Q: The target is a bacterial NAD(P)-binding domain-containing protein.

Target sequence: MKISVWGGTGYSGGHVARVAAERGHEVTAFARTAPSDAPSDAPAHATGGVAYEVGTVLDAADRARSLDGADAVVVALSPRGDMADRMREAVTALAEDARRVGVRFGIVGGAGSLLVAEDGPRFVDTEAFAPEEAKPEALTVGAVLDDLRATPDDLDWFMVSPSPVYGAWAPGEATGSYRLGGDVLLPGTDGGPAALSGADLGAVVVDELERPAHRRARFTAAS

Starting minibinder: MSRKDRIALKWLLVGALEFLAGNPDVLELSEDEIIEEFVREAEKHAPIFARWYRGLKPEDREEAVEALKEVIREARRRAAEAASS

A model of the two together, with the target as the first chain:
Amino acid sequence: MKISVWGGTGYSGGHVARVAAERGHEVTAFARTAPSDAPSDAPAHATGGVAYEVGTVLDAADRARSLDGADAVVVALSPRGDMADRMREAVTALAEDARRVGVRFGIVGGAGSLLVAEDGPRFVDTEAFAPEEAKPEALTVGAVLDDLRATPDDLDWFMVSPSPVYGAWAPGEATGSYRLGGDVLLPGTDGGPAALSGADLGAVVVDELERPAHRRARFTAAS
Amino acid sequence: MSRKDRIALKWLLVGALEFLAGNPDVLELSEDEIIEEFVREAEKHAPIFARWYRGLKPEDREEAVEALKEVIREARRRAAEAASS
Repeated sequence: MKISVWGGTGYSGGHVARVAAERGHEVTAFARTAPSDAPSDAPAHATGGVAYEVGTVLDAADRARSLDGADAVVVALSPRGDMADRMREAVTALAEDARRVGVRFGIVGGAGSLLVAEDGPRFVDTEAFAPEEAKPEALTVGAVLDDLRATPDDLDWFMVSPSPVYGAWAPGEATGSYRLGGDVLLPGTDGGPAALSGADLGAVVVDELERPAHRRARFTAAS
Repeated sequence: MSRKDRIALKWLLVGALEFLAGNPDVLELSEDEIIEEFVREAEKHAPIFARWYRGLKPEDREEAVEALKEVIREARRRAAEAASS
């Protein structure tokens, strides 16, 4: 497949790009700055087989480049820095552009909008969500999910919400397998909160691209 | 330490377990060096957690450090058990 990854020099995007390239897909990673030989957020061995392009998702020509001849586009952006107030705008614009050209739209979300039980509440709305300072980012990603759910039916989108223990600070082990869920938090092993390794996140996204199972849906994963 | 800080600390400690699981070679370092590596990763990749940690009062940060050391000792215990089974 031809796959474009926005945020492909970041932790999640680096794992997605690496796994896709290892499986023989044609991968282009888009980022605002050109990578050095080893991008600081990417896995140490994940640079080979990925083409890198400089661009911003806020620019229409750059979005068009990422969609040109692509089978799918994956968004792995963080609502930080320049994107703190602009992530919803950026995702809305790219999703609409992808819809117009018939490119599948994938996005790495967060755990905050996952439900703690079938009847809710959202994890972000509970006392267990901490630290409090992380709430604005989680609410922004939750709003992106709401925006995607409101898009026309001809947009083929999916969102992966990693389990709550996730990120470069908590890389975990590649398990060679993972568990999938819907909108409800998965249970952790041994009574703790659920975790997802970066390698398993990459596998979840690329497996979904290769074997579509979630159309216009958010789903969660855990290692 | 406040109730909100204890909840955030629990998330930090689970993250530290996953840090050690993903970086088993760091278990060869001293406890203080391991904590330094973990905090450095948090500053890069979880800056909101790092800012929360840096904002703790000194006595609360001492409590967090001792909890992190206990996580490291538990990870070493599990590594030793796995090697002997």

A: Every structure and outcome here is a computed prediction, with no measurements behind it.

Q: The first mutant is I48→E. On binder helix 4, I48 rests against the target's E133, A134 and E137. What does glutamate do there?

A: It is expected to hurt badly, and the binder can no longer be placed reliably. The new negative charge is probably repelled by the two target glutamates.

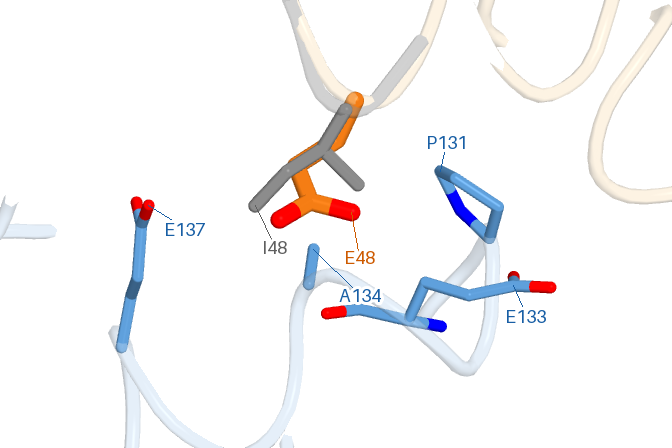
I48→E, with the old side chain in gray, the new one in orange and target residues P131, E133, A134 and E137 in blue. In every panel, a dashed line is a polar contact in that particular model; the discussion ignores those that don't recur across predictions.

Q: What about E18→R on helix 1? E18 touches target V165, A170, G172 and A195, and makes a backbone-to-backbone hydrogen bond with G172.

A: That is expected to hurt, leaving the binding mode uncertain. Arginine could form the same backbone bond, so its length or reversed charge is the likelier problem.

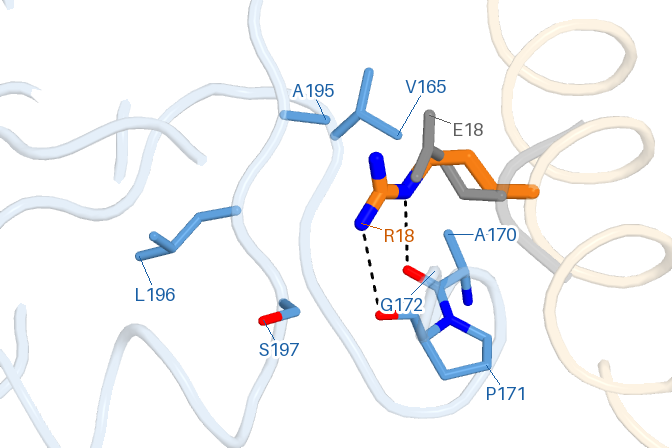
E18→R beside target V165, A170, G172 and A195.

Q: Back at the isoleucine beside target E133, A134 and E137, how does I48→K fare?

A: It is expected to hurt severely, and no trustworthy complex emerges. Since both charges do poorly, this position seems to need nonpolar packing, despite its acidic neighbors.

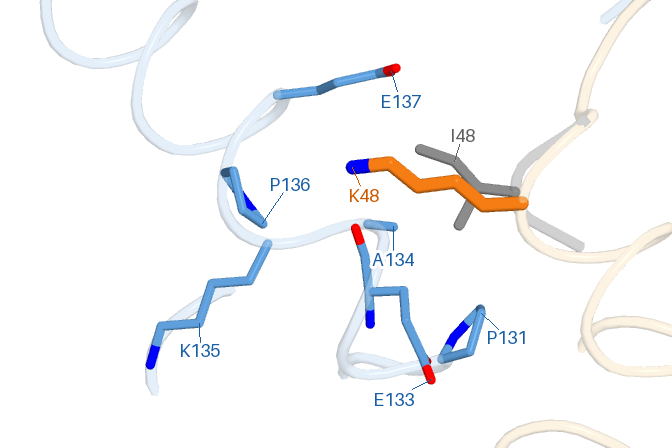
I48→K near target P131, E133, A134 and E137.

Q: E41→D shortens a helix 3 residue that only grazes target A168 and W169. Does it matter?

A: Yes, it is expected to hurt a great deal, and the placement becomes unreliable. Such faint contacts do not explain this, though aspartate's lower helix propensity may contribute.

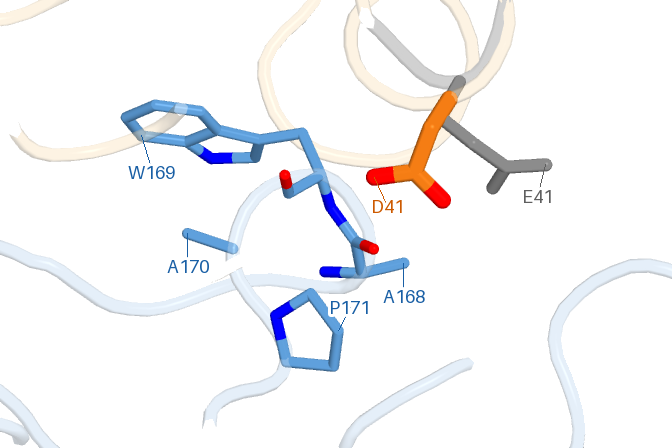
E41→D alongside target A168, W169, A170 and P171.

Q: And L12→R, where the helix 1 leucine has no consistent contact with the target?

A: This swap is expected to hurt heavily, with no dependable bound arrangement. Perhaps the leucine supports the binder's own fold.

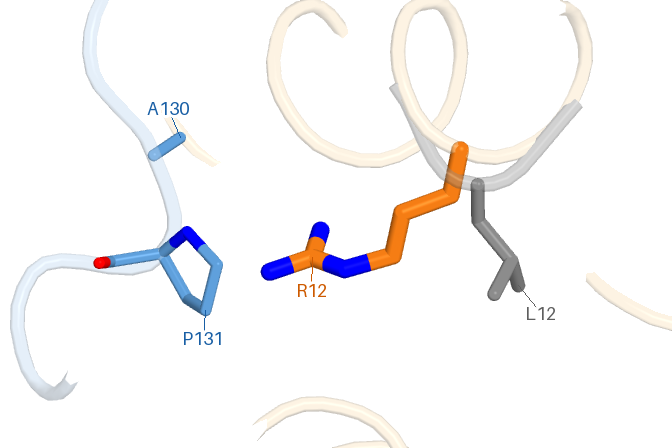
L12→R with target A130 and P131.

Q: F19→Y adds a hydroxyl to a helix 1 ring that brushes target W169, A170 and P171. What follows?

A: It is expected to hurt, and where the binder sits becomes unclear. One possibility is that the hydroxyl is partly buried without a hydrogen-bond partner.

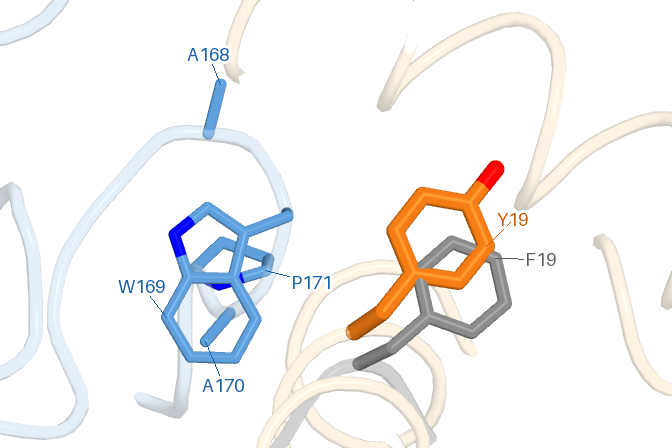
F19→Y next to target W169, A170 and P171.

Q: On helix 3, H45 hydrogen-bonds to the target's D41 and leans on its A168. What happens with H45→Q?

A: Glutamine is expected to hurt greatly, yielding no convincing complex. It can form hydrogen bonds too, but may not reproduce the ring's geometry and packing.

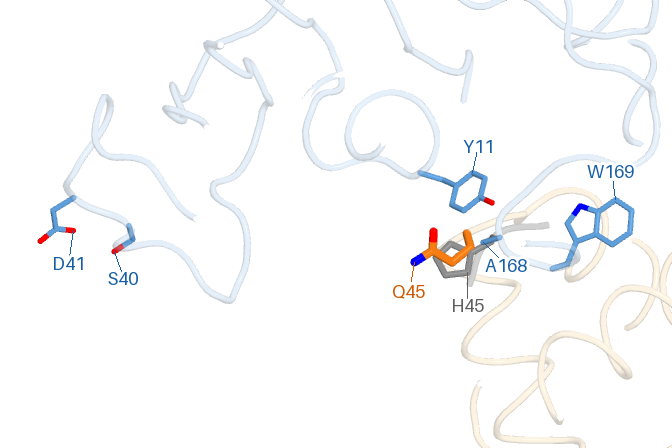
H45→Q with target D41, A168 and W169.

Q: R3→Y + I7→W + V14→L changes helix 1. R3 forms a salt bridge with target E127, I7 meets target E127, A128 and A130, and V14 meets target V165 and P193. How does the set do?

A: Together they are expected to hurt, so the starting design remains the incumbent. The new contacts are uncertain. Losing the salt bridge or crowding the surface could be responsible, but no single swap can be blamed.

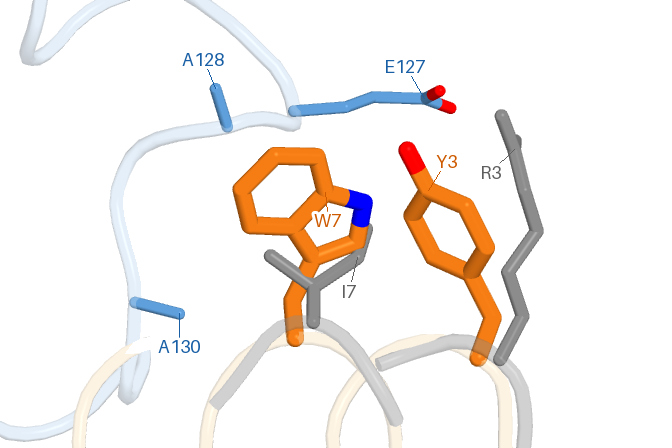
R3→Y and I7→W by target E127, A128 and A130.

Q: What of L17→R, at a helix 1 leucine with no lasting hold on the target?

A: It is expected to help greatly, and this mutant becomes the incumbent. R17 makes no regular target contact either, while binder W11 loses its hydrogen bond to the backbone of target A128. The contacts leave the gain unexplained; a charged residue may simply suit an exposed position better.

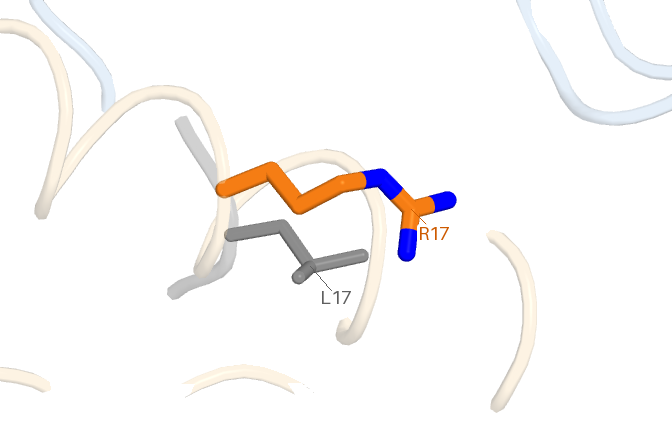
L17→R, with no target residue near enough to draw.

Q: A8 on the same helix also lacks a stable partner on the target. How does A8→K compare with the incumbent?

A: Lysine is expected to help, and it is carried forward with R17. K8 forms a salt bridge with target E132. Binder I7 gains contact with target E127, while W11 touches target P131 and recovers its bond to A128. The charge pairing plausibly steadies this end of the helix.

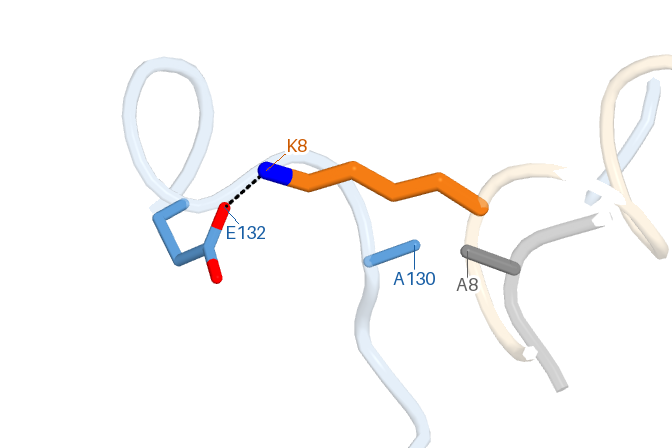
A8→K with target A130 and E132.

Q: Consider F38→P + E41→R + F49→M. On helix 3, F38 lies against target W169, and E41 skims A168 and W169. On helix 4, F49 contacts target A130, P131 and W169. What is the result?

A: The combination is expected to hurt sharply. The binder shifts, none of the new residues keeps a regular target contact, and binder I7, W11 and A46 lose packing too. Removing two aromatic rings and putting proline in a helix are plausible causes, though the effects cannot be separated.

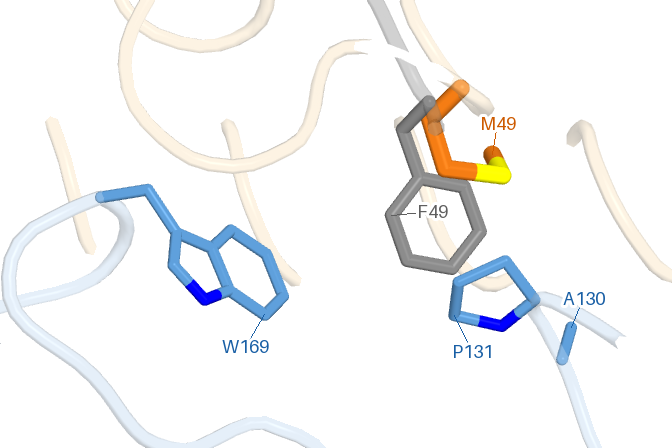
F49→M near target A130, P131 and W169.

Q: R51 on helix 4 makes a salt bridge with target E133. What does R51→E do?

A: Reversing the charge is expected to hurt. The bridge disappears, and binder F49 loses touch with target A130. Repulsion has probably replaced attraction beside this acidic target helix.

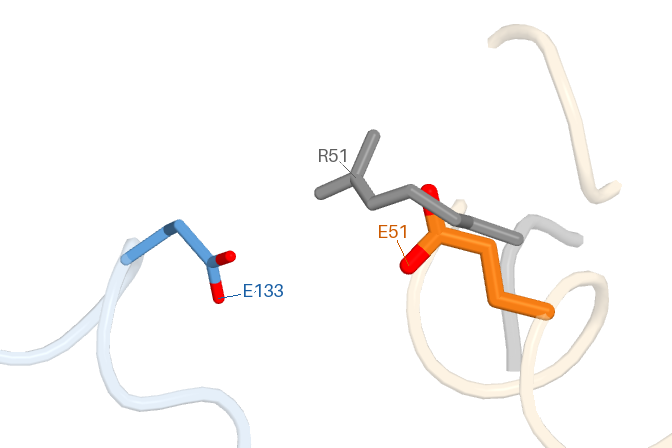
R51→E and target E133.

Q: How about K4→E + N23→Y + F38→N? K4 on helix 1 just reaches target E132, loop residue N23 grazes target P171, and F38 sits against target W169.

A: These are expected to hurt substantially. Y23 does settle onto P171, but E4 and N38 have no steady partners, binder I7 leaves target E127, and binder F49 leaves W169. The losses around W169, perhaps with repulsion near E132, seem to outweigh the added contact.

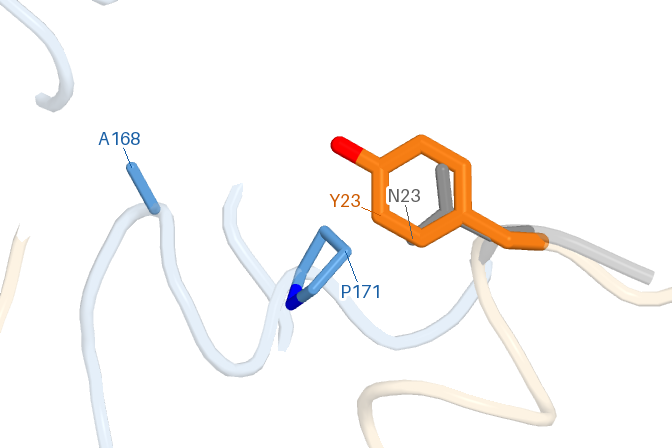
N23→Y beside target A168 and P171.

Q: Next is W11→I + A42→L + I48→F. W11 touches target F123, A130, P131, P164 and P193 and bonds to the backbone of A128. A42 on helix 3 hardly reaches target W169, and I48 now meets target P131 and E133. How does this mutant rank?

A: It is expected to help, and all three swaps join the incumbent. I11 keeps only A130, a contact that binder F49 loses. L42 nestles against W169, and F48 retains P131 and E133. Fuller nonpolar packing at 42 and 48 may offset the smaller residue at 11, but none can be credited alone.

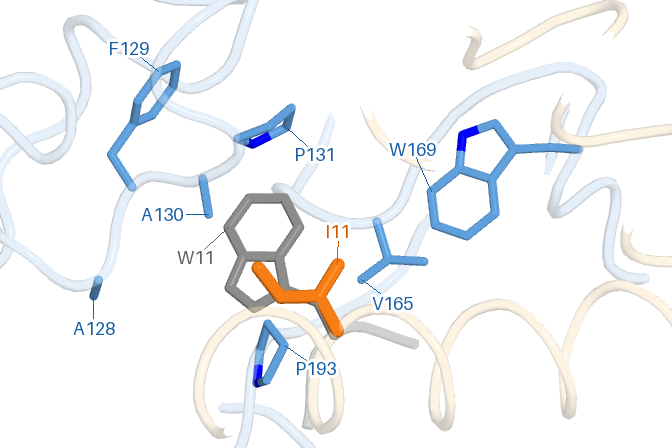
W11→I among target A128, A130, P131 and P193.

Q: With that leucine against target W169, what comes of L42→E?

A: It is expected to hurt badly, and the binder has no well-defined placement. Burying a carboxylate against the indole ring would likely cost it hydration and sacrifice nonpolar packing.

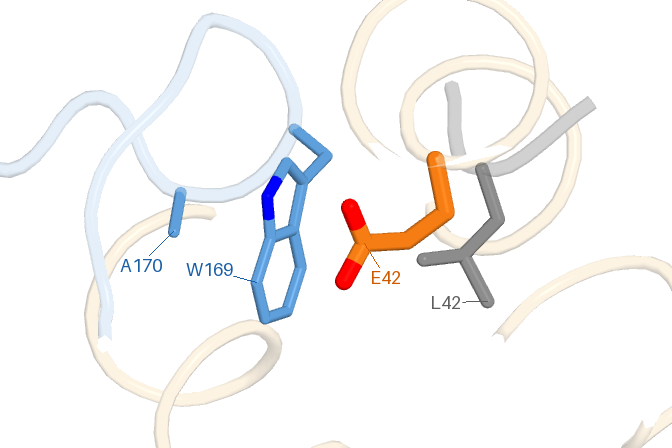
L42→E by target W169 and A170.

Q: And K4→N + G22→H + F49→A? K4 now forms a salt bridge with target E132, G22 on helix 1 lightly touches target P171 and G172, and F49 rests on target P131.

A: The trio is expected to hurt severely, so the incumbent stands. No reliable complex is predicted. The lost charge, the missing ring and added bulk at the glycine could each contribute.

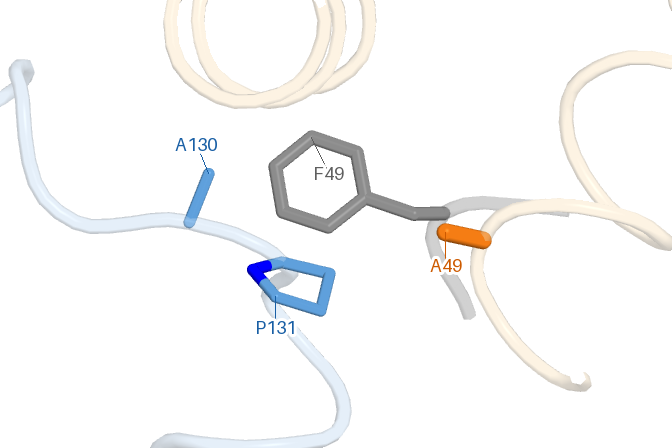
F49→A with target A130 and P131.

Q: Which design is best overall?

A: The one carrying A8→K + W11→I + L17→R + A42→L + I48→F. It ranks far above the start, and its interface is predicted with confidence.

Its sequence: MSRKDRIKLKILLVGAREFLAGNPDVLELSEDEIIEEFVRELEKHAPFFARWYRGLKPEDREEAVEALKEVIREARRRAAEAASS

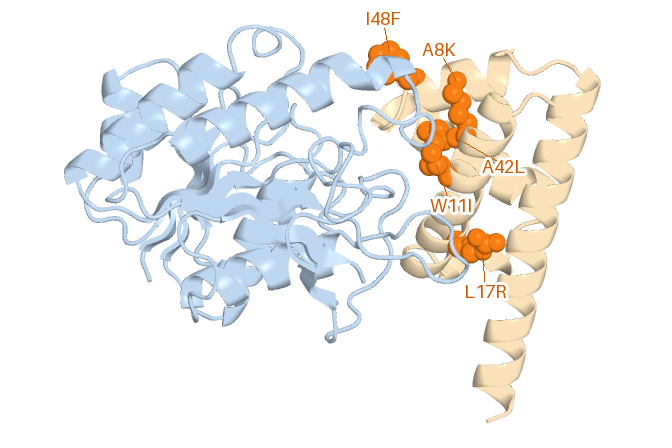
The whole final complex, with the target pale blue, the binder pale orange and side chains that differ from the start as orange spheres.

Q: What does this target want from a binder?

A: The predictions favor nonpolar packing around two target residues: W169, met by binder F38, L42 and A46, and P131, met by the rings of F48 and F49. Along helix 1, the branched nonpolar I7, I11 and V14 cover target A128, A130, V165 and P193. E18 and the small A21 lie against the target's G172 loop, where glutamate is preferred to arginine at 18. At binder position 45, beside target A168, histidine is preferred to glutamine.

They also favor positive charges facing the target's acids, with R3 near E127, lysine near E132 and arginine rather than glutamate at 51. In the best design, K4 supplies the bridge to E132 while K8 rests on target A130. Arginine is favored at binder position 17 even without a target partner.

The predictions argue against either charge at binder position 48, glutamate at 42, and combinations that strip the rings from 38 or 49. They also favor keeping L12, F19 and E41, since even a residue with little target contact can be costly to change.